The target was an acetyltransferase (GNAT) family protein from Palleronia salina.

Target sequence: MTDSLSTISEPSDDQLPLVVEMAFAMRAERGEPAPALTAGALRDRLHGDDAPRLFCAVINPGSTGYVLFQDTFDPASFLPGTHLCDIYVRPEARRHGLGQRLLQHVIDHARARRRNFVWWATASDNGPMLALTEAMGGRHGEIRSCAIVL

Starting minibinder: SREAEDYINRAVREFERALRDYARRHRDDPDAIYDYIKREYARLHRRIYRYLQRNGDESDYKFAYRRTGQASQLAQYYKSIASELKRELRRRS

Here is the predicted structure of the unmutated complex.
Amino acid sequence: MTDSLSTISEPSDDQLPLVVEMAFAMRAERGEPAPALTAGALRDRLHGDDAPRLFCAVINPGSTGYVLFQDTFDPASFLPGTHLCDIYVRPEARRHGLGQRLLQHVIDHARARRRNFVWWATASDNGPMLALTEAMGGRHGEIRSCAIVL
Amino acid sequence: SREAEDYINRAVREFERALRDYARRHRDDPDAIYDYIKREYARLHRRIYRYLQRNGDESDYKFAYRRTGQASQLAQYYKSIASELKRELRRRS
């Protein structure tokens, strides 16, 4: 294990600015707008009870990656699940299995909370994420994402 | 705040202008355009984040979200043009 000293845990409040920084970096890499996420707002959602319940974990030491994930529900199966919102590893820490460890953390968290699935969307050209999905026994398909901003 | 919105607008407008100029000058080099967008969009995000961390409140973060959304649309437009050009150059070679 090339990174056996790394751990994944809930962020301390002191780490939340680093999560926000990584969220900006992740979205820049994906060509997305800068997120409207602040450390204060993130802290409030992580410590509060607002639905959907939001969770966060970071890689230690060094805050080299993070996940954000939340409760969801699938009406078709009528089962509760987990929606993986953000998964990111800093470029200099990549290719050491940390992305797989982050996703495994989300899966373990979901199982402990009696969730029945973990789902996420990714760009069709996101080869690394698609490969990770397959490596961990998941499946993927193409859909068109649609939204109306209110 | 008005100061934060002005800063964000200037930063994004500088990015947008520079992108248009770069794409025009390098219209025959789609890989250069892709690399430019990747580098400079990341720089824009870092610049905005550093400013907001020191100077911005929640409403300023929301403003940045909306304003960089416009920049994202412009960047995507030039990515699609570069992708089309790259396919055309392959057919000719």
């Amino acid at each position: 294990m090339t990174d056996s000293l790394s751990t994944i845990s809930e962020p301390s409040d002191d780490q939340l600015p680093l999560v926000v920084e990584m969220a900006f970096a992740m979205r820049a890499e994906r060509g997305e707008p800068a997120p409207a996420l602040t450390a204060g707002a993130l802290r409030d959602r992580l410590h509060g009870d607002d639905a959907p319940r939001l969770f966060c974990a970071v890689i230690n030491p060094g805050s080299t990656g993070y996940v954000l994930f939340q409760d969801t529900f699938d009406p078709a199966s009528f089962l509760p699940g987990t929606h993986l919102c953000d998964i990111y590893v800093r470029p200099e820490a990549r290719r050491h299995g940390l992305g797989q460890r982050l996703l495994q953390h989300v899966i373990d968290h979901a199982r402990a909370r009696r969730r029945n699935f973990v789902w996420w969307a990714t760009a069709s050209d996101n080869g690394p994420m698609l490969a990770l999905t397959e490596a961990m026994g998941g499946r993927h398909g193409e859909i068109r994402s649609c939204a109306i901003v209110l | 705040s008005r100061e934060a919105e002005d800063y964000i607008n200037r930063a994004v407008r500088e990015f947008e202008r520079a992108l248009r100029d770069y794409a025009r000058r390098h219209r025959d080099d789609p890989d250069a355009i892709y690399d430019y967008i990747k580098r400079e969009y990341a720089r824009l995000h870092r610049r905005i984040y550093r400013y907001l961390q020191r100077n911005g409140d929640e409403s300023d973060y929301k403003f940045a979200y909306r304003r960089t959304g416009q920049a994202s649309q412009l960047a995507q437009y030039y990515k699609s043009i570069a992708s089309e050009l790259k396919r055309e150059l392959r057919r000719r070679s």

All structures and outcomes here were computed rather than measured, so real binding may differ.

The first trial made H45M in binder helix 2, where histidine lay against target F24, A28 and A34 and hydrogen-bonded to the backbone of E32 and A34. With this mutation, binding was predicted to be better. Methionine contacted target R27, A28 and A34. Binder L52 also reached target F24 and binder S72 reached P33, while binder Y49 let go of P17 and V20. A flexible nonpolar side chain probably fit between the target's alanines well enough to outweigh the lost hydrogen bonds. H45M became the baseline.

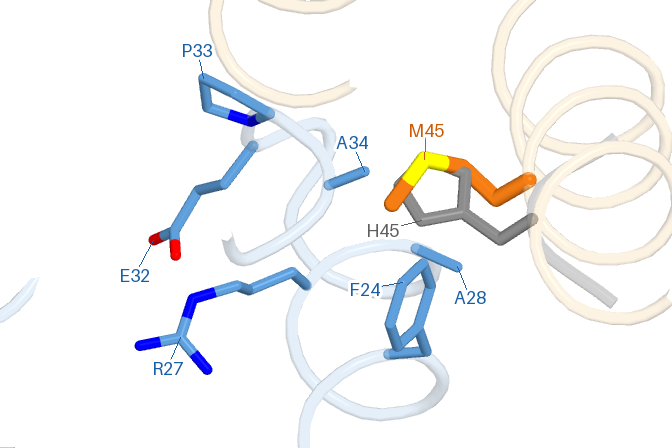
H45M with target F24, R27, A28, E32 and A34, showing the old side chain in gray, the new one in orange and target residues in blue. The close-ups each come from a single predicted structure, whose polar contacts are dashed; only those that persist from model to model count as bonds in the text.

Trial 2 tried T68L in helix 3, replacing a threonine that touched target A34 and hydrogen-bonded to its backbone. Carrying T68L, the binder was expected to bind far worse than the baseline. No reliable bound arrangement emerged. Leucine lacks the hydroxyl and is bulkier, so it may have both removed the bond and crowded the target loop.

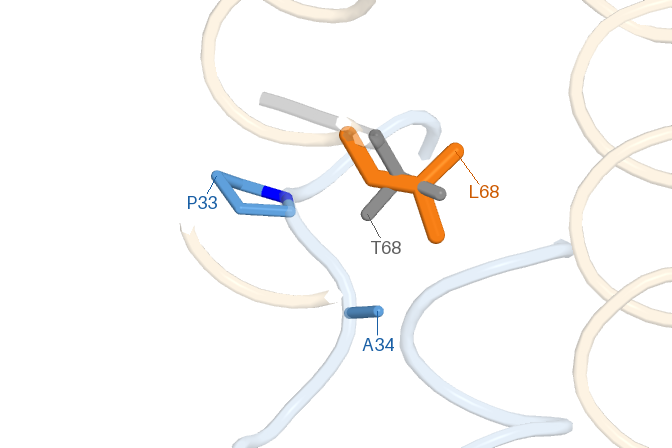
T68L beside target P33 and A34.

Trial 3 made Y61E in helix 3, where tyrosine rested on target F24, A36 and T38. The computed verdict was a large impairment. Glutamate kept only T38, and binder L52 also lost target F24. A charged carboxylate was presumably a poor substitute for a broad ring over this mostly nonpolar patch.

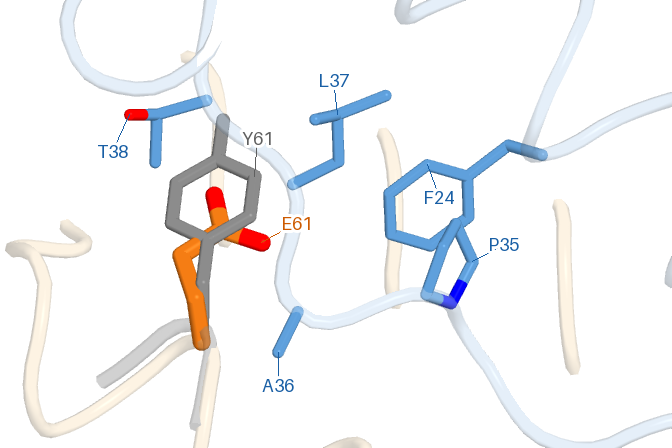
Y61E with target F24, A36, L37 and T38.

In trial 4, E58W replaced a helix 3 glutamate that only grazed target T38 and A41. The variant was predicted to roughly preserve affinity. Tryptophan settled against both residues and hydrogen-bonded to the backbone of target A36. The contacts did not explain why this brought no gain, and E58 stayed.

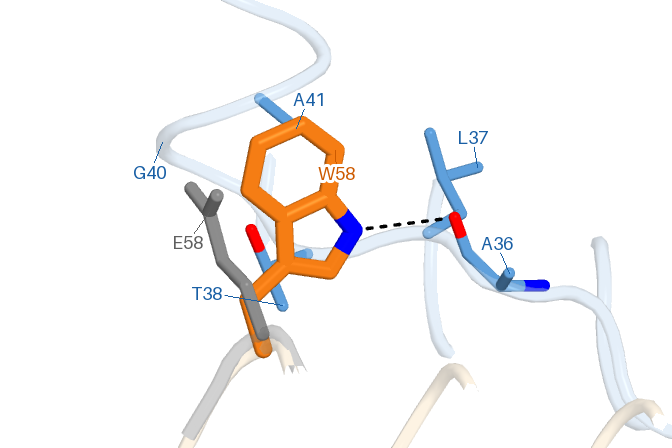
E58W near target A36, T38 and A41.

Trial 5, E58D, shortened that same glutamate at the fringe of target T38 and A41. Modelled binding was comparable to the baseline. Aspartate merely brushed T38 and was not kept. With both a large aromatic and a short acid tolerated, this position probably contributed little.

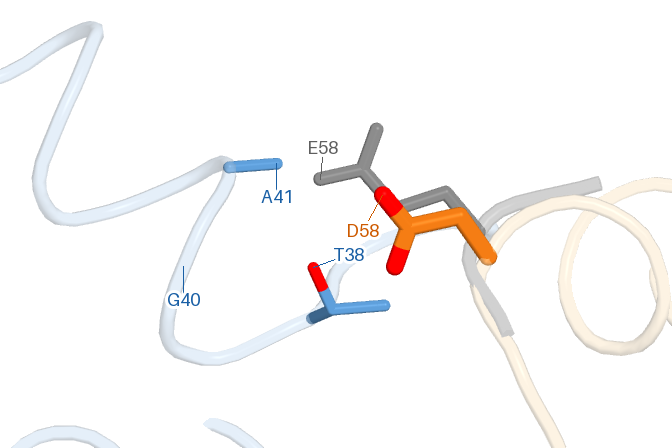
E58D near target T38, G40 and A41.

Trial 6, Y49F, removed the hydroxyl from a helix 2 tyrosine that contacted target E21 and F24. The resulting binder was expected to bind much like the baseline. Phenylalanine held both contacts, suggesting that the ring was sufficient for them. The baseline kept Y49.

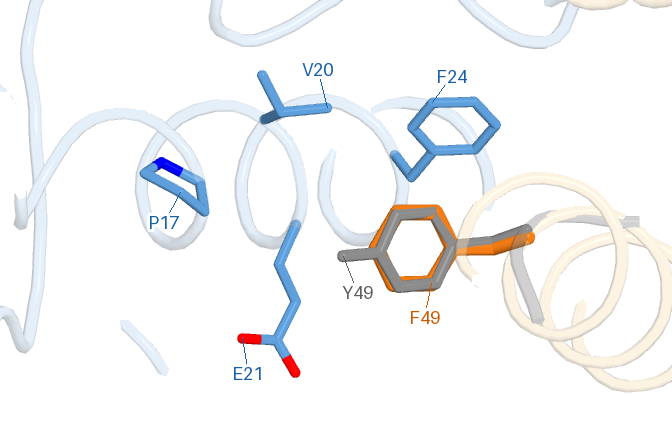
Y49F with target P17, V20, E21 and F24.

Trial 7 introduced A75F in helix 3, where alanine had no consistent contact with the target. The predicted verdict was improvement. Phenylalanine lay against target R30 and G31, where a helix gives way to a loop. Binder Y49 regained target V20 and its hydrogen bond to the P17 backbone, binder S72 picked up E32, and binder L52 lost F24.

The ring probably helped by covering surface that alanine could not reach, since glycine leaves its backbone accessible and arginine can pair well with aromatics. A75F joined H45M in the baseline.

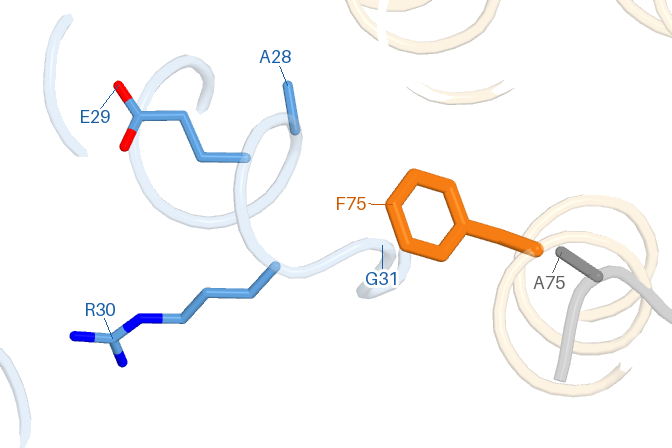
A75F beside target E29, R30 and G31.

Trial 8 made Y41Q in helix 2. The tyrosine sat against target A28, G31 and E32 and hydrogen-bonded to the E32 backbone. This variant was predicted to lower affinity sharply, and the binder could not be placed on the target with confidence. Glutamine can form hydrogen bonds, but it likely lacked the reach and flat surface needed here.

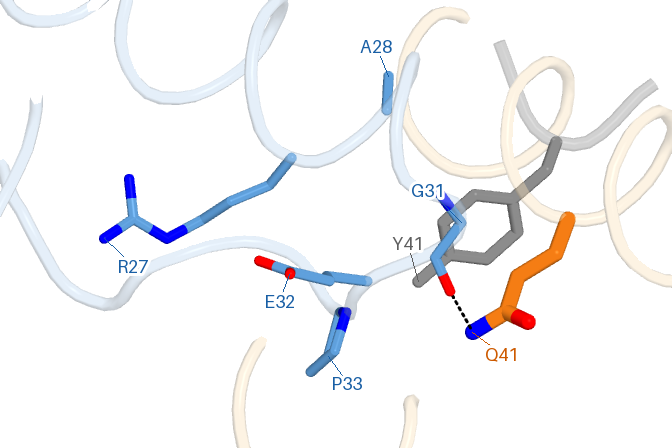
Y41Q with target A28, G31 and E32.

Trial 9 revisited Y49F on the new baseline, where the tyrosine hydrogen-bonded to the backbone of target P17 as well as touching V20, E21 and F24. Predicted binding was comparable. Phenylalanine gave up the bond but retained the other contacts, so the bond seemed to be worth little, perhaps because water could satisfy that backbone equally well. The mutation was not adopted.

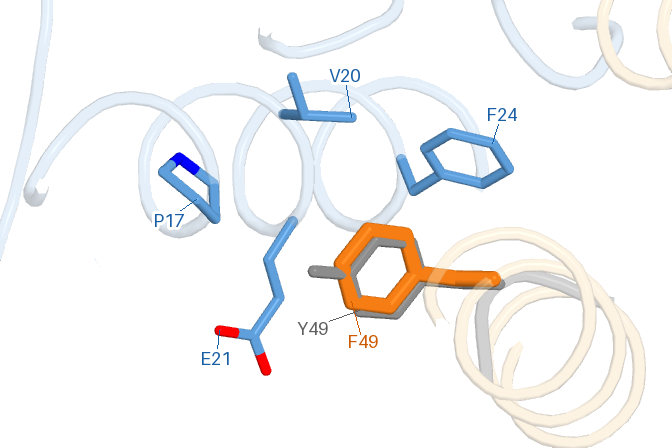
Y49F alongside target P17, V20, E21 and F24.

In trial 10, A42I enlarged a helix 2 alanine that just skimmed target A28. With isoleucine there, the binder was modelled as binding about as well as the baseline. The new side chain made fuller contact with A28, and binder L52 returned to target F24. Those additions were apparently too marginal to matter, and A42 remained.

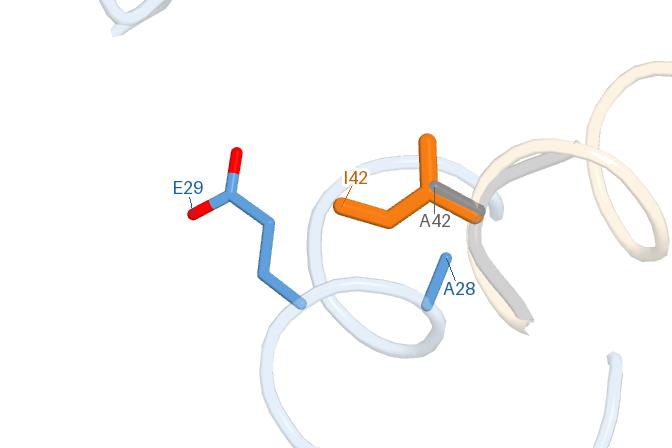
A42I next to target A28 and E29.

Trial 11 tested Y41H, swapping out the tyrosine that covered target A28, G31 and E32 and bonded to the E32 backbone. The computed verdict was impairment. Histidine still touched A28 and G31 and hydrogen-bonded to the A28 backbone, but it no longer reached E32. Binder Y49 also lost target P17 and V20. Since glutamine had fared far worse than the same baseline, a small ring seemed to supply part of what tyrosine offered.

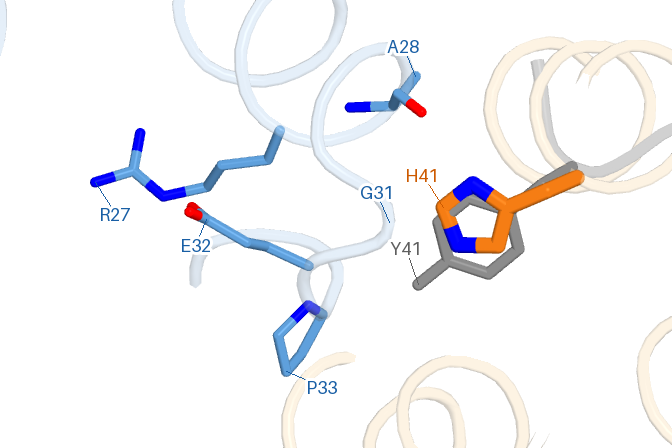
Y41H with target A28, G31 and E32.

Trial 12 made M45N, replacing the methionine that lay against target R27, A28 and A34. The variant came out as affinity-lowering in the prediction. Asparagine contacted only A28. Short and polar, it apparently reproduced neither methionine's packing nor the original histidine's bonds to the target backbone.

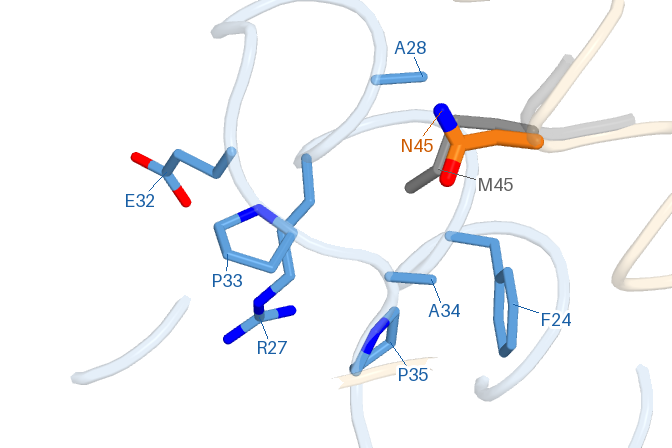
M45N among target R27, A28 and A34.

Trial 13 tried Y65L in helix 3, where tyrosine leaned on target loop residues P33 and A36. Binding was expected to be similar to the baseline. Leucine touched the same residues, suggesting that nonpolar bulk was enough here without a ring or hydroxyl. Y65 was retained.

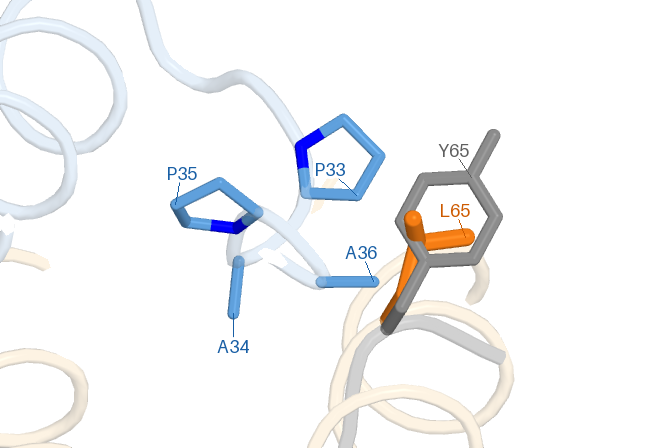
Y65L along target P33, A34, P35 and A36.

Trial 14, M45E, exchanged the methionine contacting target R27, A28 and A34 for an acid of similar length. Carrying it, the binder was predicted to bind far worse than the baseline, and no trustworthy complex was obtained. Although target R27 was nearby, the likely problem was burying a negative charge among alanines and backbone carbonyls.

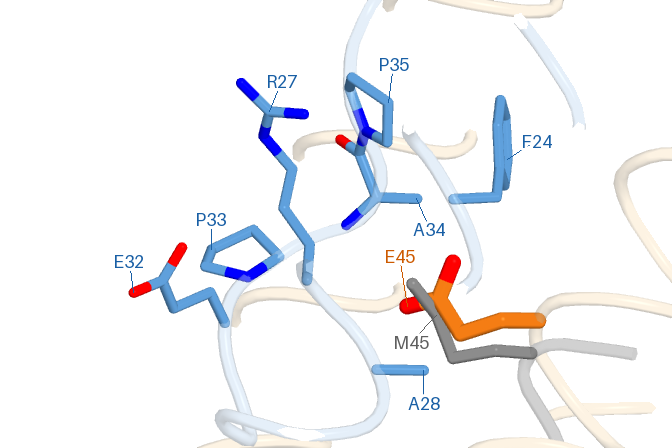
M45E among target R27, A28, E32 and A34.

Trial 15 made K62I in helix 3, where lysine had only glancing contact with target A36. The modelled verdict was essentially no change. Isoleucine hardly reached A36 either, so the position probably lay too far out for added hydrophobicity to help. It was not carried forward.

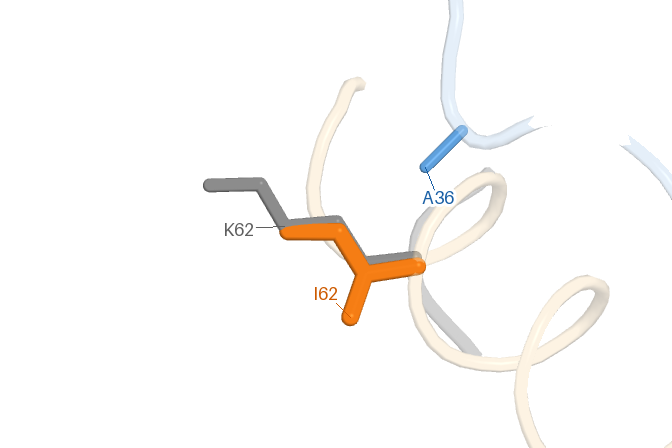
K62I near target A36.

The best design overall carried H45M and A75F. It had a confidently modelled interface and was predicted to bind far better than the starting minibinder.

Final sequence: SREAEDYINRAVREFERALRDYARRHRDDPDAIYDYIKREYARLMRRIYRYLQRNGDESDYKFAYRRTGQASQLFQYYKSIASELKRELRRRS

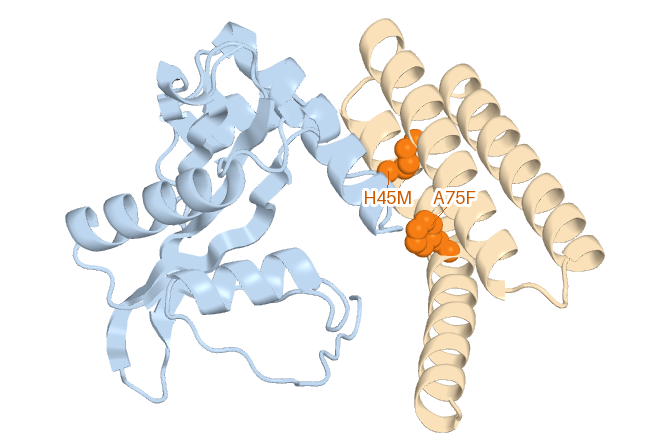
The final complex, with the target in pale blue, the binder in pale orange, and the H45M and A75F side chains as orange spheres.

For this target, the predictions favored a binder that covered the helix from F24 to R30 and the loop from G31 to T38 with nonpolar surface while hydrogen-bonding to the loop's backbone. On the binder, that meant tyrosine at 41 for its ring and reach, flexible nonpolar methionine at 45, aromatics at 61 and 75, and small, hydroxyl-bearing threonine at 68. In the final model, binder S72 also bonded to the backbone of target G31, binder Q76 bonded to that of R30 and G31, and binder K79 formed a salt bridge with target D125, though none of these was tested by mutation.

Binder position 49 accepted phenylalanine and 65 accepted leucine, while the changes tried at 42, 58 and 62 made little difference. The predictions argued against acids at 45 or 61, asparagine at 45, smaller polar side chains at 41, and a bulky replacement such as leucine at 68.